A tyrosine sat in a loop of the target site, with prolines and phenylalanines for company. That target was a SAM-dependent methyltransferase from a Candidatus Woesearchaeota archaeon, and its partner was a 70-residue minibinder. Every structure and binding outcome here was a computed prediction, with nothing measured at the bench.

The target's sequence: MKSKLRFISNFIKNPKEVAAISTSSRYTINKIIENIDFENAACIVEYGPGVGTITKEILENMNSDAKLICFELNQEFCKHLSDSLKDPRLVVVNDTVENLDFHLKKLKIKNIDYAFSGIPFSLIKEKNKKIIVRKTRDYLRDGGKFIVYQYSTHMKKYLRIYFNKVSINFEPRNLPPTFIMVCEKI

The starting binder: MLTLEEIKEQLREQLNEYIDALEAVGDFSDEEIVALAYITFKQLVKEYGGILDSEGFDDEEYFNELIEER

Structure prediction before any mutation:
């Protein structure tokens, strides 16, 4: 390991390139969406869409009658999503996922078929991590899935409290490589 | 409300798990593993927002400490 510190110094000379690399690859996107029966999905939620890379893929695969509801705290990302995607099936909510139930009730949505999450859980308190996972599970229909992508599996223990079926995959063909956790409500 | 020490311990656990996952793939050289681990460590640190900046946290120094412990 010590000899590799010299290599790191050479590598980091392009720090802005590193930041730009953090977007999802086609391989990661494919692994995320392969778990979804889009033809029969009426309602999908996405937590932390950011610039909308996965959002666009969901919309391209959703049927014409489905809804996608995105929860995004960053107002600039919310505006970007609305301006760039311009899809009547897309609802962008500028609020925390902790208020999932309030917004779904307001939209008169009783259940969801799938939930996607790319939000960073690291700063979220343990209690609130559990609240987000529990509310997501409660709204999922039987057979619905919650897909979580992160650079760690620290959420595994919280996911396993509320889901009996949790699979963890590591996708090395992403820059950087990422974990994808698929939870099924059964 | 996380302390700097708590964040550092979380980063240690997450980075070690990530490096273990890279090694388990079997397709990466040691140099590639360290480079990918560093890129990912920067993303993990970024997830704590500005909290670490206000604490005078040196992410490169801490990364090097974590790598040397392996």
């Amino acid at each position: 390991m010590k000899s590799k510190l010299r290599f790191i110094s050479n590598f980091i000379k392009n720090p802005k390139e590193v930041a730009a690399i953090s977007t999802s690859s086609r391989y990661t996107i494919n692994k995320i969406i392969e778990n979804i029966d889009f033809e029969n999905a009426a309602c999908i939620v996405e937590y932390g869409p950011g610039v909308g890379t996965i959002t666009k893929e969901i919309l391209e695969n959703m049927n014409s009658d489905a809804k996608l509801i995105c929860f995004e705290l960053n107002q600039e990302f919310c505006k970007h999503l609305s301006d760039s995607l311009k899809d009547p099936r897309l609802v962008v909510v500028n609020d925390t996922v902790e208020n999932l139930d309030f917004h779904l009730k307001k939209l008169k949505i009783k259940n969801i078929d799938y939930a996607f999450s790319g939000i960073p859980f690291s700063l979220i308190k343990e209690k609130n991590k559990k609240i987000i996972v529990r509310k997501t599970r409660d709204y999922l229909r039987d057979g619905g899935k919650f897909i979580v992508y992160q650079y760690s599996t620290h959420m595994k223990k919280y996911l396993r409290i509320y889901f009996n079926k949790v699979s963890i995959n590591f996708e090395p063909r992403n820059l950087p490589p990422t974990f994808i956790m698929v939870c099924e409500k059964i | 409300m996380l302390t700097l020490e708590e964040i550092k311990e979380q980063l240690r656990e997450q980075l070690n798990e990530y490096i273990d996952a890279l090694e388990a793939v079997g397709d990466f050289s040691d140099e590639e593993i360290v480079a990918l681990a560093y890129i990912t460590f920067k993303q993990l640190v970024k997830e704590y927002g500005g909290i670490l900046d206000s604490e005078g946290f040196d992410d490169e120094e801490y990364f090097n400490e974590l790598i040397e412990e392996r």

Our tyrosine was target Y151. The binder's second helix lay across it, reaching from target F7 and F11 to P120 and S122, while the first helix covered target T153, F170 and F179. Each candidate was made from the best design so far, the baseline, and compared with it.

The first candidate carried A35N and E47K, which were expected to hurt badly. Binder A35 had rested against target F7 and F11, and E47 had touched target P120 and hydrogen-bonded to S122. No reliable pose emerged, so either a polar amide among aromatic rings or the reversed charge could have been responsible.

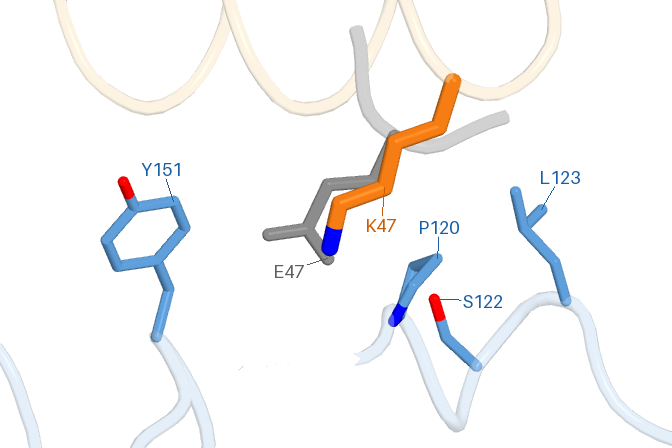
E47K near P120, S122, L123 and Y151, with the old side chain gray, the new one orange and these target residues blue. Here and below, any dashes link polar atoms that lie close in one sampled model; a bond that most other predictions lack is treated as absent in the text.

E47F with I67M was also expected to hurt a great deal. Binder I67 had touched target M1, but the new complex could not be placed with confidence. Phenylalanine cannot supply glutamate's hydrogen bond to target S122, which offered one possible explanation.

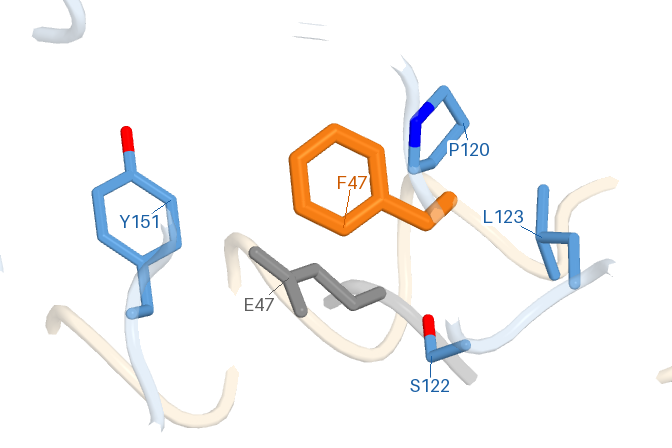
E47F with target P120, S122, L123 and Y151.

Next came Q14D and A35S, and together they were expected to help. Binder D14 lay against target S152, as the glutamine had, while S35 only grazed target F7 and I12. Those contacts did not explain the gain, but both edits entered the baseline.

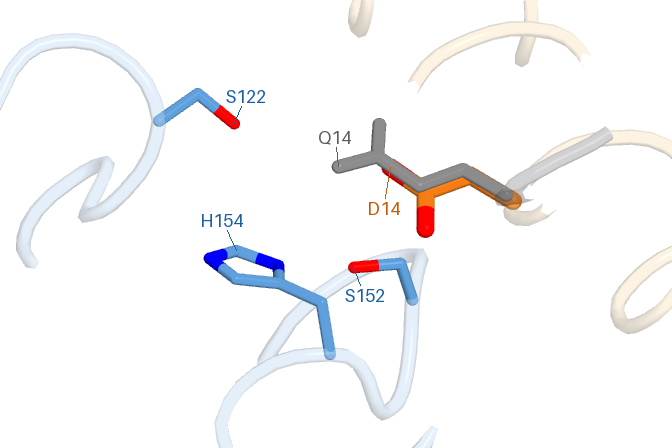
Q14D with target S122, S152 and H154.

Trimming two side chains, V34A and I39A, was expected to hurt severely. Binder V34 lost only a faint contact with target F7. I39, however, had nestled against target V18 and P176, and alanine merely brushed I21. Lost hydrophobic packing at 39 seemed the likelier cause.

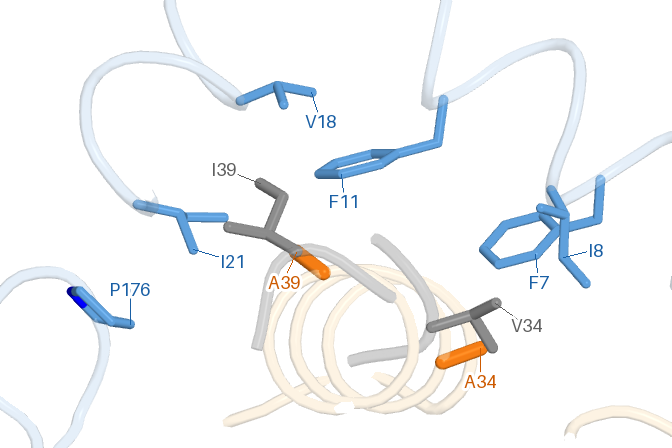
I39A and V34A with target F7, I8, F11, V18, I21 and P176.

The pairing of E47R and I67L was expected to do substantial harm. In the baseline, E47 bonded to target S122 and I67 leaned on target K4; the candidate had no trustworthy pose. Arginine can donate hydrogen bonds, so perhaps this spot needed an acceptor.

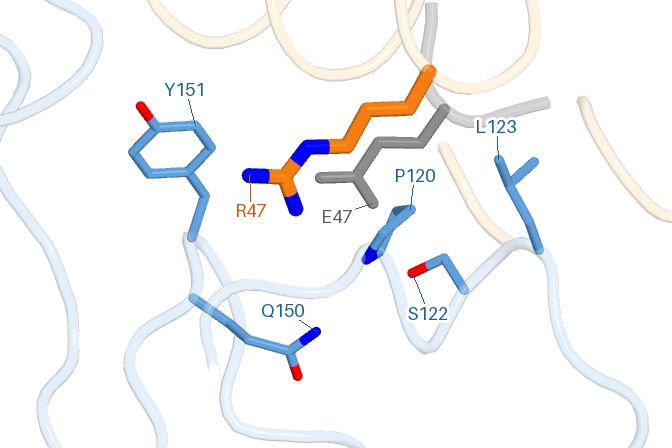
E47R with target P120, S122, L123, Q150 and Y151.

E31L and K42H were expected to hurt considerably. Neither binder position had held a steady contact, and now L31 met target I8 and H42 met target K16. The pose also shifted, so these additions may have come at the expense of the overall fit.

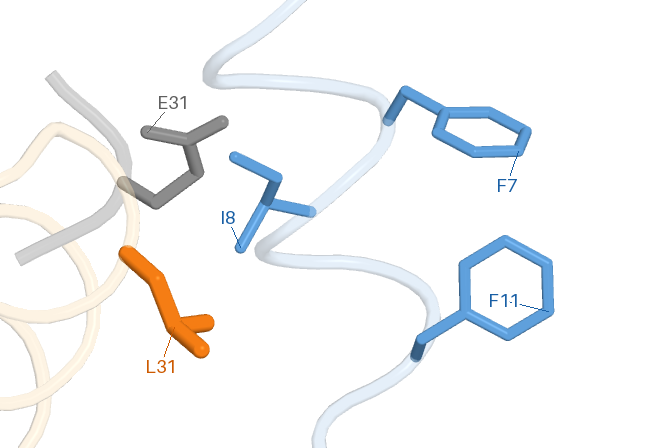
E31L with target F7, I8 and F11.

With D30M and V34F, binding was expected to stay about the same. Binder position 30 made no lasting contact in either form. Where valine had skimmed target F7, phenylalanine pressed on K4 and I8, and binder S35 picked up target F11. The extra packing brought no clear benefit, and the baseline stood.

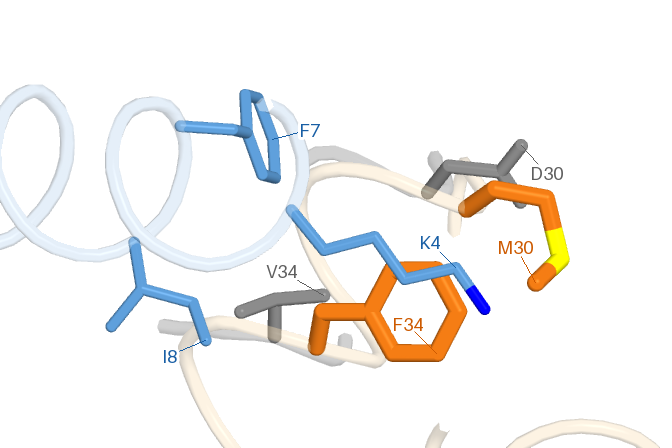
V34F and D30M with target K4, F7 and I8.

Another candidate combined E17D and R70A, and was expected to hurt binding sharply. Binder E17 had hydrogen-bonded to the backbone and side chain of target T153 while lying against T153 and F179. Aspartate, one carbon shorter, kept only the side-chain bond, suggesting that reach mattered. Binder position 70 also lost a light touch on target K4, and new packing between binder Q10 and target H154 did not compensate.

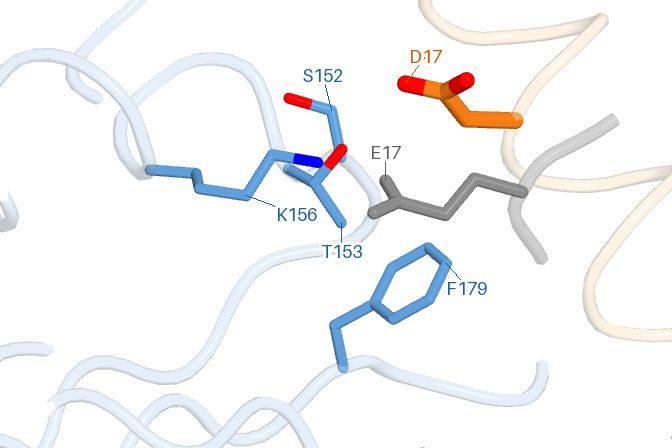
E17D with target S152, T153, K156 and F179.

S35I plus N64L was expected to hurt by a wide margin. Binder I35 replaced serine's glancing contacts with packing against target F7, F11 and I21. L64 reached target I8, where asparagine had held nothing steadily, and binder Y18 gained target Y151. These apparently favorable contacts left the loss unexplained.

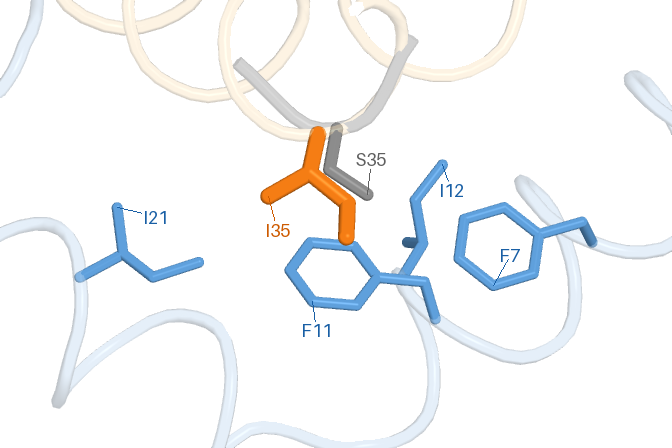
S35I with target F7, F11, I12 and I21.

Q10R and Y18I were expected to help. Binder Q10 had only grazed target H154, whereas arginine hydrogen-bonded to the backbone of target S122, despite the like charge of target K129 nearby. Binder Y18 gave up packing on target F170 and P177 and a bond to the P177 backbone, leaving isoleucine just touching Y151 and F179. Meanwhile, binder T40 and Q43 settled against target P176. The new bond or a closer seating of the second helix might have explained the gain, and both edits were carried forward.

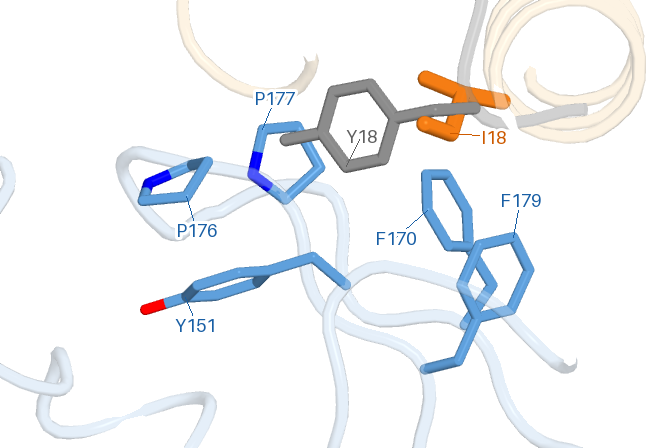
Y18I with target Y151, F170, P176, P177 and F179.

From L2I and D20E, little change was expected. Binder position 2 lost a marginal contact with target S122, and position 20 had no steady partner before or after. Conservative edits at the fringe apparently mattered little, and neither was kept.

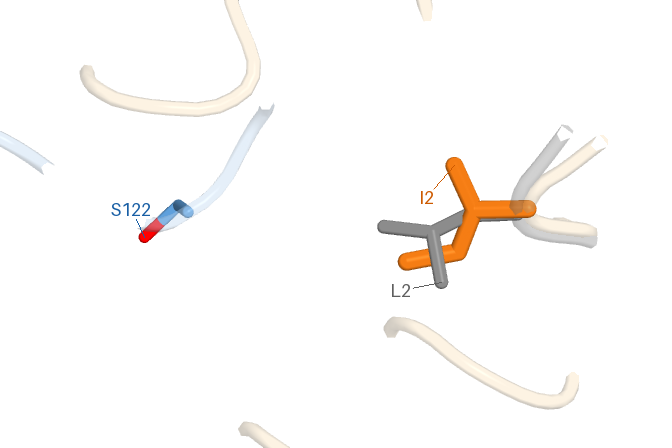
L2I with target S122.

Then came Q43N with E60I, a pair expected to hurt greatly. Binder N43 still lay against target Y151 and P176, and position 60 traded faint contacts with target I8 and I12 for one with P15. Binder D14 even gained a bond to target S152, and I18 packed against target F179. The contacts offered no clear reason for the setback.

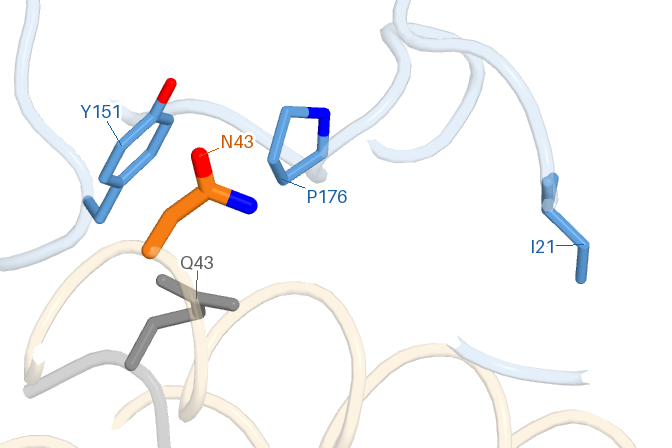
Q43N with target I21, Y151 and P176.

R10Y and E47M were expected to do serious harm. Binder Y10 found no stable partner, and M47 only skimmed target P120, S122 and L123. Both hydrogen bonds to target S122 were gone, a plausible cause, and binder E17 also slipped off target F179.

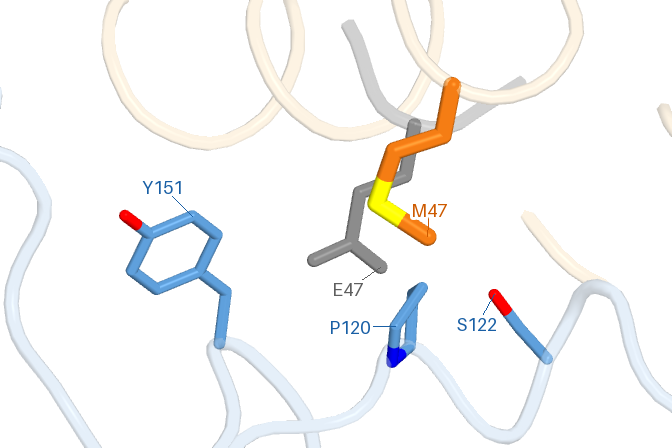
E47M with target P120, S122 and Y151.

Combining E17Y with E47M was likewise expected to hurt badly. The two binder glutamates had bonded to target T153 and S122, and without them no dependable pose appeared. Removing two polar anchors at once may have left too little to orient the helices.

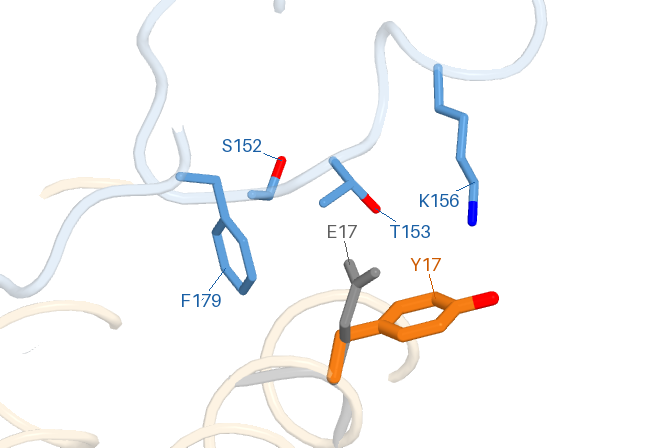
E17Y, laid onto the baseline's pose, with target S152, T153, K156 and F179.

For E31L with L36F, the expected harm was large. Binder E31 had by now been brushing target F7, and L36 had rested on target P177. A rigid ring might have crowded that proline, but the pose was too uncertain to tell, and E31L had appeared in an earlier loss.

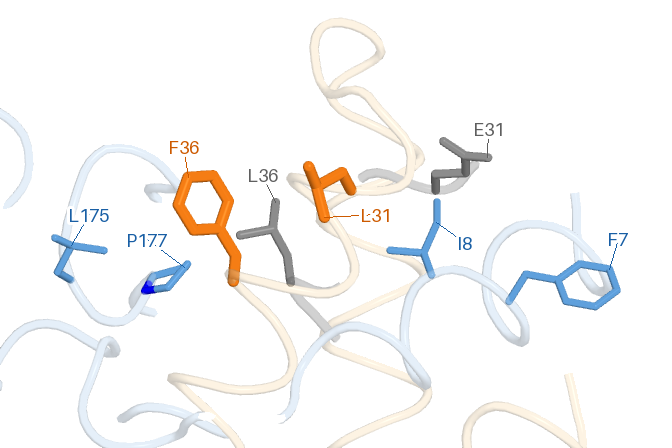
L36F and E31L with target F7, I8, L175 and P177.

E31Y and E68D were expected to hurt heavily. Faint contacts with target F7 and M1 gave way to binder Y31 lying against target I8 and a backbone hydrogen bond between binder D68 and target K2. That did not account for the loss, although every candidate that replaced E31 fared poorly.

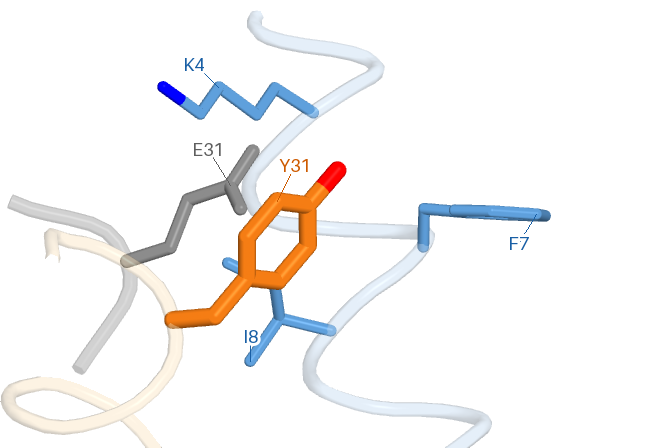
E31Y with target K4, F7 and I8.

L2Q together with L22F was expected to hurt a great deal. Binder position 2 still grazed target S122, while F22 extended leucine's contact with target F170 to P172 and P177. Elsewhere, binder R10 lost its bond to target S122, and binder E17 and V25 lost their packing on target F179 and P172, respectively. The larger ring may have levered the first helix out of place.

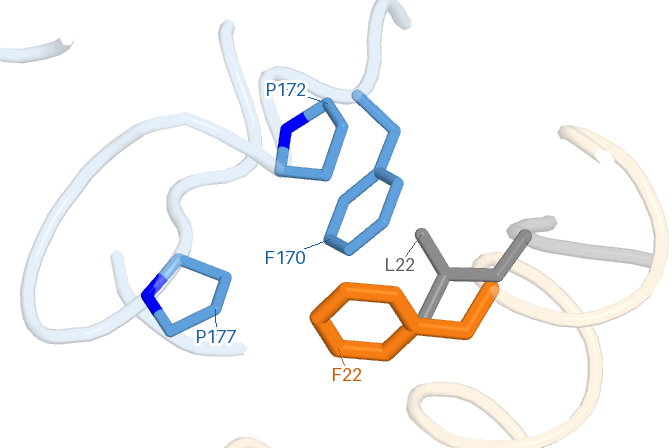
L22F with target F170, P172 and P177.

The best design therefore carried Q10R, Q14D, Y18I and A35S. Together these edits were expected to help greatly relative to the start, and the interface was predicted with confidence.

Its sequence: MLTLEEIKERLREDLNEIIDALEAVGDFSDEEIVSLAYITFKQLVKEYGGILDSEGFDDEEYFNELIEER

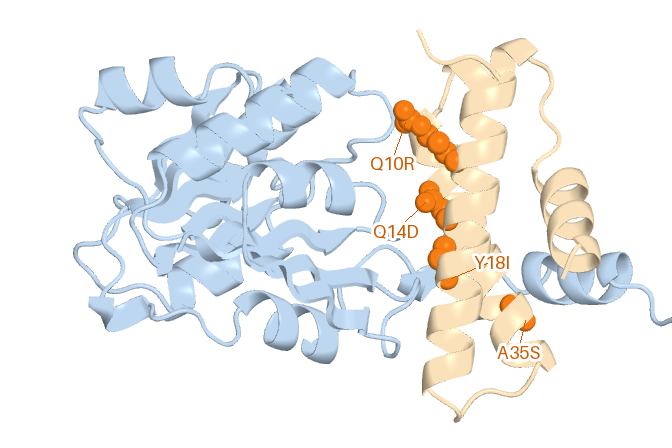
The whole final complex, with the target pale blue, the binder pale orange and side chains that differ from the start as orange spheres.

So what did this target want? Edits came in pairs, so lessons about single positions remained inferences. The predictions favored long polar side chains reaching the target's loops: binder E47 and R10 bonding to target S122, and binder E17 to target T153. Every candidate that replaced either glutamate fared far worse, even with aspartate at 17.

Around those bonds, the predictions favored moderately sized hydrophobic side chains: binder I39 against target F11, I21 and P176, L36 against target P177, and L22 against target F170. Binder Q43 and L44 covered our opening tyrosine, A21, V25 and F28 lined the target's F170 and P172 patch, and Y38 and F63 met target I8. The preferred binder also had aspartate at 14, isoleucine at 18, glutamate at 31 and a small serine at 35. The things to avoid, by these predictions, were shortening 39 or 43, enlarging 22, 35 or 36, and adding hydrophobic contacts at the rim on the assumption that more contact means tighter binding.